Side chain swaps in a nanobody against CsgE

The target was the curli production assembly/transport protein CsgE from Salinibacter ruber.

Target sequence: MKKGISVAGLIIDRTHSVIGRDFQDAFNDHWTEPEGVSSFTIRIDEQPLPQFGSKIQVSVEGTTLFQAQLRPEYQRIRKAARQAAARTRYYLQEFYEPREVY

Starting nanobody, numbered sequentially like the target: DVQLVESGGGVVQPGGSLRLSCVASGYSIKKLDMGWYRQAPGKEREKVAHITSGSRQTYADSAKGRFTISRDESKNTVYLQMNSLRPEDTAAYYCRAFRIETFRSYWGQGTLVTVSS

The two are predicted to dock like this:
């Protein structure tokens, strides 16, 4: 059995719009592992907003770290994803405590 | 906006104890990540202890076993109980609150702790 790796998985709900996919790809491109932090899970959720694009939300174990209303405008999606990645890394580094296993 | 006021600092002999208090106003500490930091003369500010909104506690290595962070939600106050104090604990101690909805930190004005031999 392989030793657990502390890198979090990214989970997007069942919404598969261009906005959500582009956001996730850009988030991953900008993601840097926080030092000395393990056992975290980052969740990226998308809620469609008819006529207004999508609401994107990034959270760690129920704590929302970033949210934005985005249209399918690639450069704006990438900028939002960079900010989300930076906020998420900062939060994990400064405030996150892994869930206690026992 | 969140305002933080620290108190409880003072002069104490090595081996002594102090309890610092940080009273928050403008927002409930139930929804804040809170911490204590310190800055000795000529040194950078460093983390001492944190307590999350979920009441999980963490400590810097220099504080483990000697300091305890706690909170009293009814008084909207966070405490740092400091025991077995050493001269190297001499510093200005600052309370920090972090409000996730705005991604903003708030700092108190600090309280001075002097441990003199």
């Amino acid at each position: 059995m392989k030793k657990g790796i502390s890198v979090a998985g990214l989970i997007i709900d069942r919404t598969h719009s261009v906005i959500g996919r582009d956001f996730q790809d850009a988030f991953n491109d900008h993601w840097t592992e926080p030092e000395g932090v393990s056992s975290f899970t980052i969740r990226i959720d998308e809620q469609p907003l008819p006529q207004f694009g999508s609401k994107i939300q990034v959270s760690v174990e129920g704590t929302t770290l970033f949210q934005a209303q985005l249209r399918p405008e690639y450069q704006r999606i990438r900028k939002a994803a960079r900010q989300a990645a930076a906020r998420t890394r900062y939060y994990l580094q400064e405030f996150y405590e892994p869930r206690e296993v026992y | 906006d969140v305002q933080l006021v620290e108190s409880g600092g003072g002069v104490v002999q090595p081996g002594g104890s102090l309890r610092l208090s940080c009273v928050a106003s403008g927002y409930s500490i139930k929804k804040l990540d809170m911490g204590w930091y310190r800055q000795a003369p000529g040194k950078e500010r460093e983390k001492v202890a944190h307590i999350t909104s979920g009441s999980r506690q963490t400590y810097a290595d220099s504080a483990k076993g000697r300091f305890t962070i706690s909170r009293d939600e009814s008084k909207n106050t966070v405490y740092l109980q400091m025991n077995s104090l050493r001269p190297e604990d001499t510093a200005a101690y600052y309370c920090r609150a972090f409000r996730i909805e705005t991604f903003r930190s708030y700092w108190g004005q600090g309280t001075l702790v002097t441990v003199s031999s």

Every structure and binding outcome here comes from computation, and nothing was measured.

The first variant made the swap F103D in the nanobody's CDR3, and predicted affinity fell. An aromatic ring gave way to a small acid, but neither version could be placed reliably on the target, so contacts offered no explanation. The starting design remained the incumbent, the design to beat.

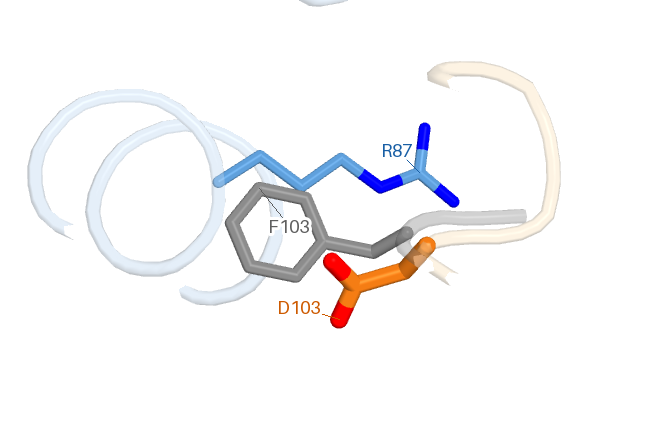
F103D near target R87, with the old binder overlaid on the new pose; close-ups show old side chains in gray, new ones in orange and target residues in blue. The close-ups each come from a single predicted structure, whose polar contacts are dashed; only those that persist from model to model count as bonds in the text.

I100L, also in CDR3, left predicted affinity about the same. The swap only moved a branch within a hydrophobic side chain. The binding position stayed uncertain, and I100 was kept.

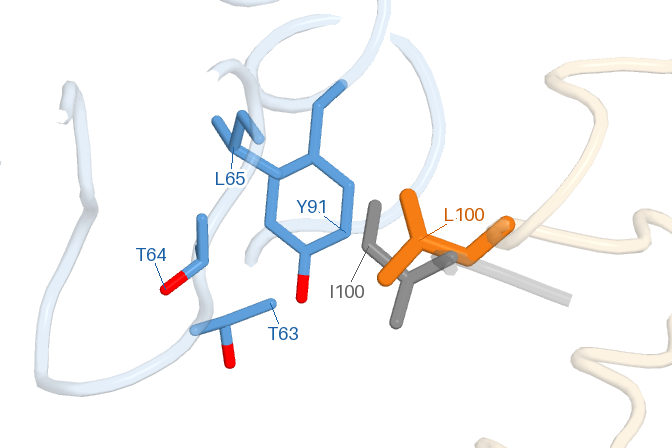
I100L with target T63, T64, L65 and Y91.

The next variant combined D33R in CDR1, R56K in CDR2, and R96S and F98L in CDR3, and it underperformed in silico. It reversed one charge, removed another and gave up a ring. With no dependable pose, the loss could not be traced to any one swap.

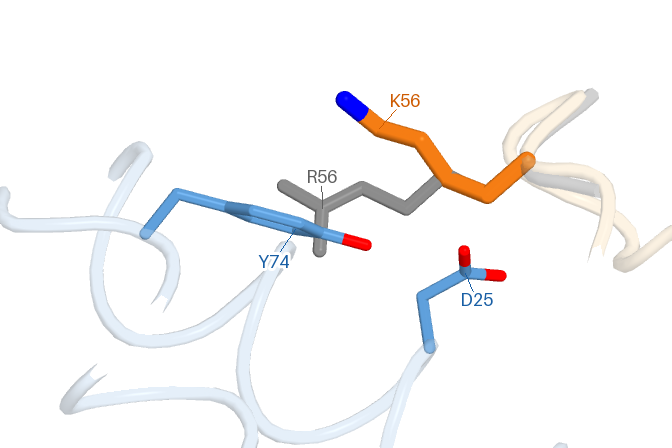
R56K near target D25 and Y74, with the old binder overlaid on the new pose.

With R56Y, predicted affinity was lower than the incumbent's. A flexible, positive side chain became a neutral aromatic one, though there was still no settled interface to interpret.

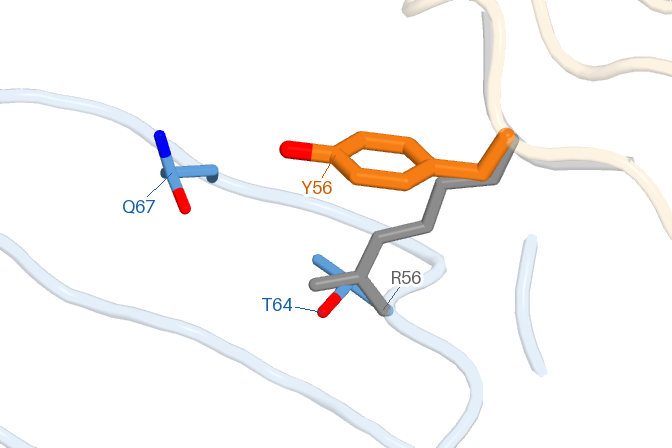
R56Y near target T64 and Q67, with the old binder overlaid on the new pose.

R56K on its own made little difference to predicted affinity. Lysine preserved the charge that tyrosine had removed, a hint that charge mattered here, although the pose remained unresolved. The incumbent kept its arginine.

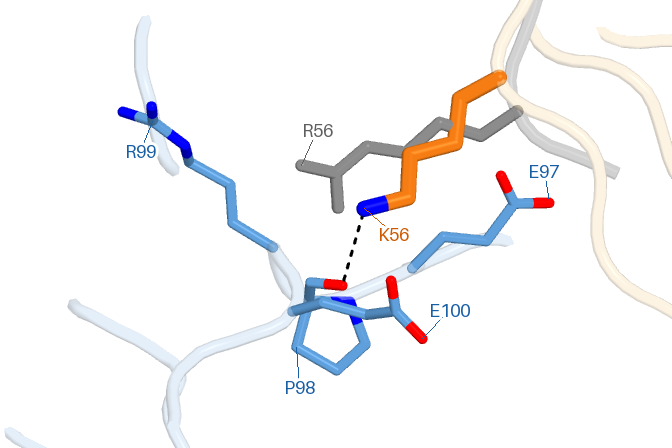
R56K with target E97, P98, R99 and E100.

F98R was predicted to destabilize the complex. It put a charge in place of a hydrophobic CDR3 ring, and again there were no trustworthy contacts to compare.

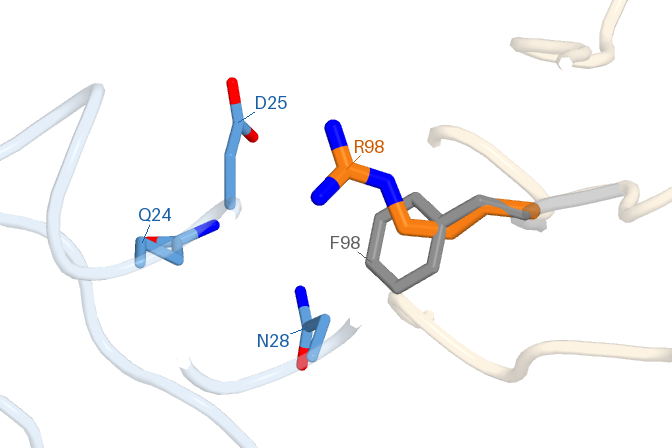
F98R near target Q24, D25 and N28, with the old binder overlaid on the new pose.

Together, D33E, R56P, R96K and F103H lowered predicted affinity. Two swaps conserved charge, while proline constrained the CDR2 backbone and histidine made a CDR3 ring more polar. This variant had no clear docking position either, leaving the cause open.

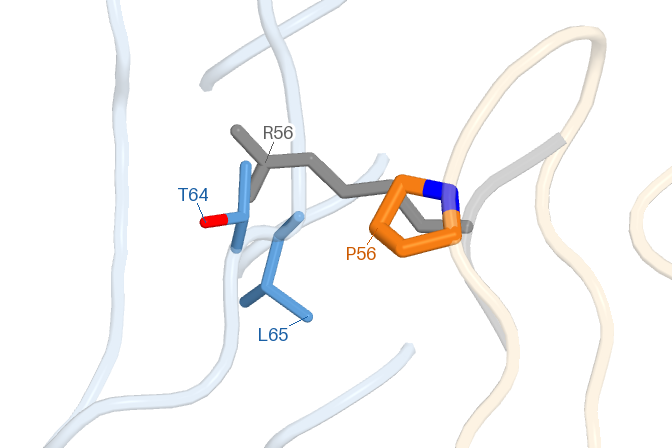
R56P near target T64 and L65, with the old binder overlaid on the new pose.

E101L, in CDR3, outperformed the starting design in silico and became the incumbent. The nanobody now took up a well-defined pose, with L101 lying against T64 and Q67 on a strand of the target. Leucine can cover the nonpolar parts of those side chains without the cost of stripping water from a charge, which may be why it suited the site better than glutamate.

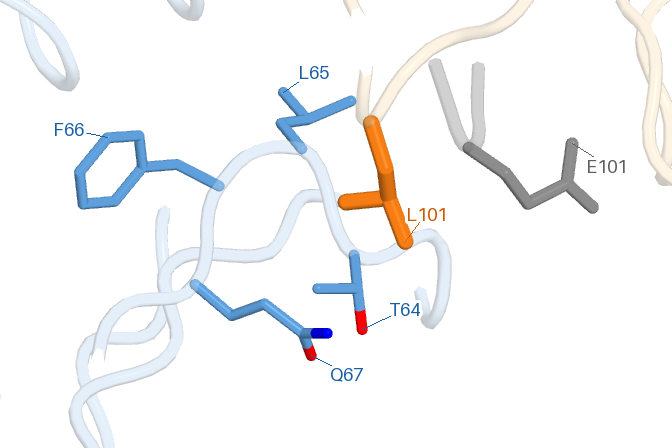
E101L with target T64, L65, F66 and Q67.

When D33E, R56G, F98M and F103W were made together, predicted affinity fell sharply. In the incumbent, nanobody D33 hydrogen-bonded to target Y91, and R56 formed a salt bridge with target E61. The nanobody's F98 rested on target Y90 and F95, and its F103 on R87 and Y90, all in a helix. The variant lost the defined pose altogether. Each swap altered a contacting residue, so none could be singled out.

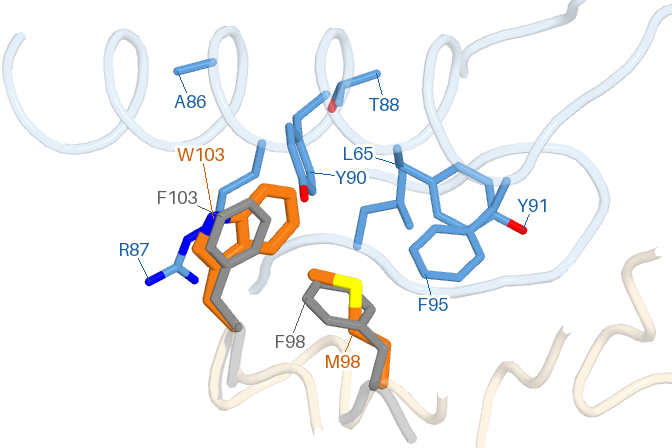
F103W and F98M with target L65, A86, R87, T88, Y90, Y91 and F95.

T52L, in CDR2, raised predicted affinity by a wide margin and was carried forward. Threonine had only grazed target Y91 and F95, whereas leucine settled against F95. A longer, wholly nonpolar side chain was probably a better partner for that ring. The gain came even though nanobody D33 stopped packing against Y91, and H50 lost both its packing with target E94 and its hydrogen bond to that residue's backbone.

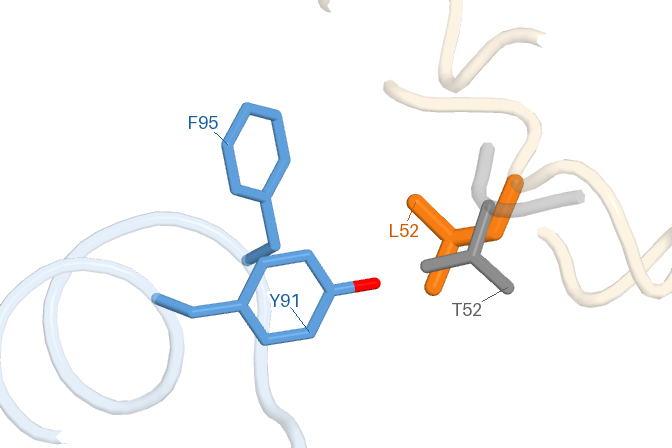
T52L with target Y91 and F95.

Nearby in CDR2, H50L was predicted to destabilize the complex severely. Histidine had also leaned on target F95, and with leucine there the pose became uncertain. The flat shape or polarity of histidine may have been needed, since extra hydrophobicity beside F95 did not help at this position.

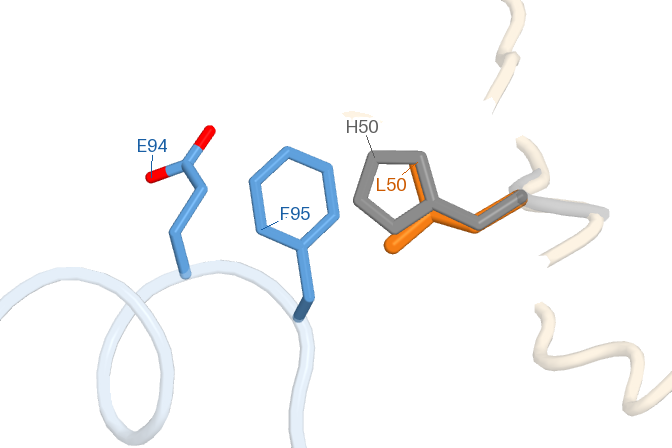
H50L near target E94 and F95, with the variant overlaid on the earlier design's pose.

A variant carrying L52R, T58S, R96K and I100F underperformed badly in silico. In the incumbent, L52 met target F95, T58 touched E97, and I100 sat against L65 and Y91. Nanobody R96 hydrogen-bonded to target Y90 and paired with the charge of E94. No reliable pose survived the swaps. A charge beside F95, a bulkier residue at 100 or the loss of arginine's hydrogen-bonding geometry could each have contributed.

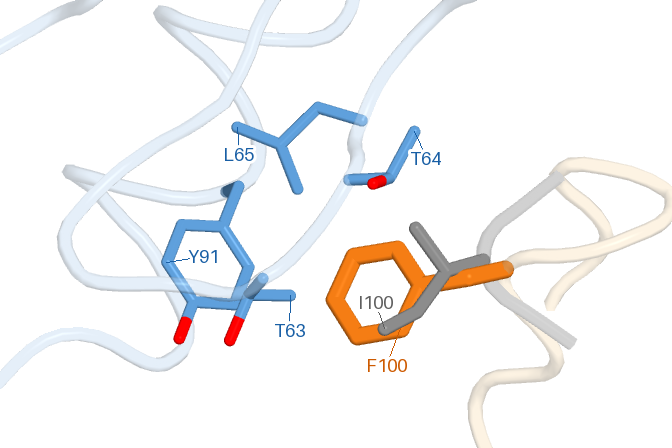
I100F with target T63, T64, L65 and Y91.

Predicted affinity rose with S53I, G54S and T58N in CDR2 plus T102V in CDR3, and all four entered the incumbent. N58 kept threonine's contact with target E97 and added a hydrogen bond to the backbone of F95, something its longer amide side chain is well suited to. Nanobody S54 brushed target T63, I53 had no lasting contact, and V102 lost threonine's faint touch on R87.

Elsewhere, nanobody D33 regained its packing against Y91. R56 came to lie against target Y96, giving up a hydrogen bond to the E97 backbone but escaping the like charge of target R99. The bond from N58 was a plausible contributor, though no variant isolated it.

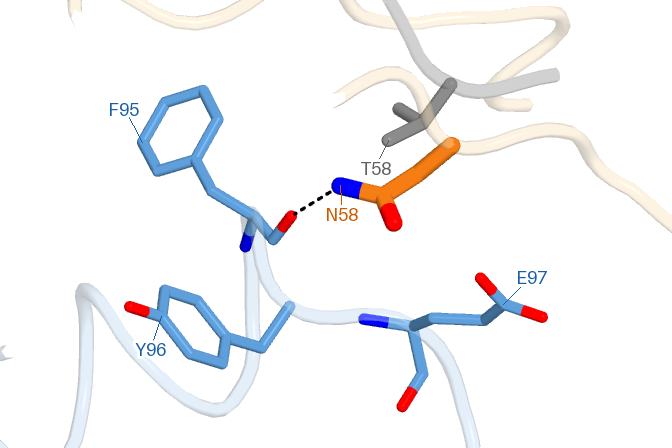
T58N with target F95, Y96 and E97.

F98L by itself gave a far lower predicted affinity. Phenylalanine had spanned target Y90, Y91 and F95, while leucine reached only Y91 and F95. Nanobody R96 also lost its packing against target E94, and L101 its contact with F66. This aromatic cluster seemed to need a broad ring, in keeping with the earlier setback for arginine at 98.

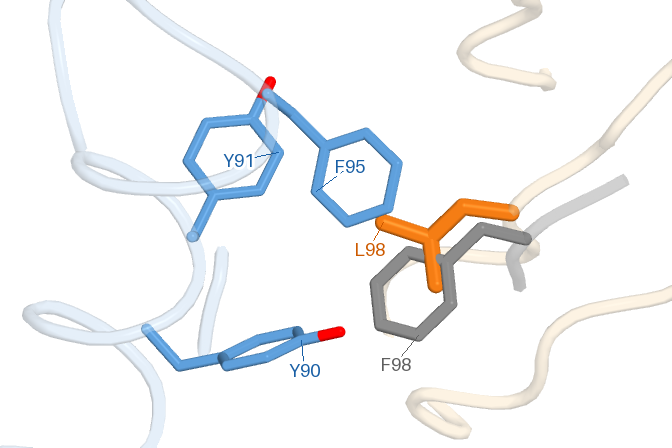
F98L with target Y90, Y91 and F95.

R56Y, N58G, R96N and F103Y were tried as a set, and predicted affinity dropped steeply. Nanobody Y56 hydrogen-bonded to target E97 in place of arginine's salt bridge with E61 and hydrogen bond to Y96. G58 and N96 made no persistent contacts, so the bonds to the target's F95 backbone, Y90 and E94 disappeared. Y103 still lay against R87 and Y90, but nanobody F98 slipped off Y90 and Y91, and framework residue Y37 lost its hydrogen bond to E94. Dismantling so much of the polar network probably mattered, though the blame could not be divided among the swaps.

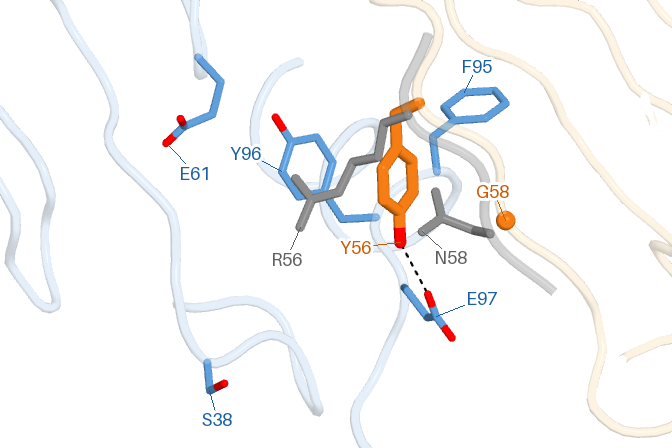
R56Y and N58G with target S38, E61, F95, Y96 and E97.

The combination of S55G, R56K, L101V and F103M underperformed the incumbent in silico. Nanobody position 55 had no regular contact either way, and M103 kept the contacts with target R87 and Y90. K56 still touched target Y96 but lost the hydrogen bond to it and the E61 salt bridge. The shorter V101 left the target's T64, F66 and Q67, and both it and I100 made backbone hydrogen bonds to R87. Those apparently did not offset the losses, which included the bonds from nanobody Y37 to target E94 and from R96 to Y90.

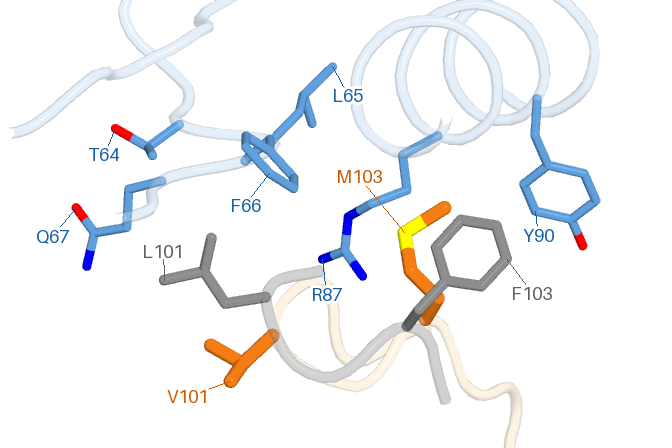
L101V and F103M with target T64, L65, F66, Q67, R87 and Y90.

L101G lowered predicted affinity. With no side chain, the position lost its hold on target T64, F66 and Q67, and nanobody Y37 again lost its hydrogen bond to E94. Removing the glutamate's charge was therefore probably only part of leucine's benefit, with the rest coming from filling space against the strand.

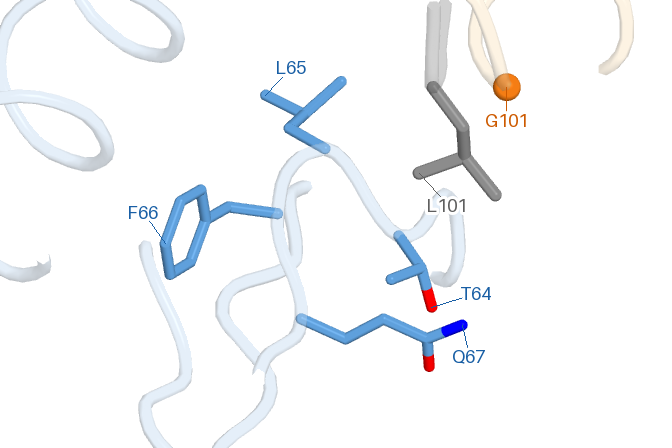
L101G with target T64, L65, F66 and Q67.

The best design overall carried T52L, S53I, G54S, T58N, E101L and T102V. It had a confidently modelled interface and far higher predicted affinity than the start.

Final sequence: DVQLVESGGGVVQPGGSLRLSCVASGYSIKKLDMGWYRQAPGKEREKVAHILISSRQNYADSAKGRFTISRDESKNTVYLQMNSLRPEDTAAYYCRAFRILVFRSYWGQGTLVTVSS

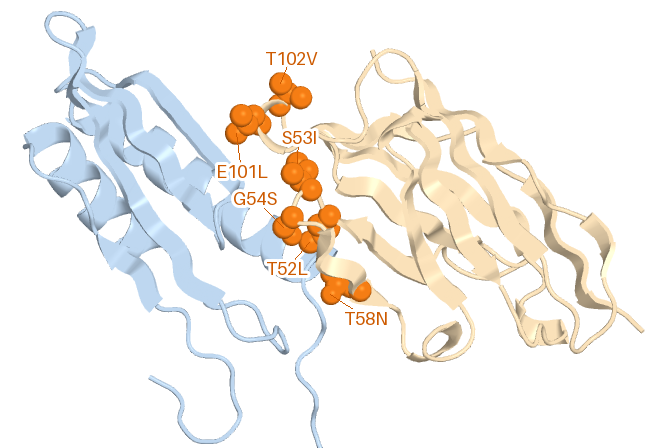
The whole final complex, with the target in pale blue, the nanobody in pale orange and side chains that differ from the start as orange spheres.

For this target, the predictions favor a binder that covers the helical aromatic patch of Y90, Y91 and F95. On the nanobody, that meant phenylalanine at 98, with histidine at 50 and leucine at 52 against F95, and F103 against R87 and Y90. They also favor aliphatic side chains along the neighboring strand, with I100 bridging target L65 and Y91, and L101 reaching T64, F66 and Q67.

Around that core, the modelled interface relied on polar partners, whose individual contributions were less certain. Nanobody R96 and Y37 met target E94, R56 met E61 and Y96, D33 met Y91, and N58 met the F95 backbone. The predictions argue against leucine at 50, leucine or arginine at 98, glutamate or glycine at 101, aspartate at 103 and tyrosine at 56. More tentatively, they discourage replacing R96, since every variant that did so had lower predicted affinity, although each carried other swaps too.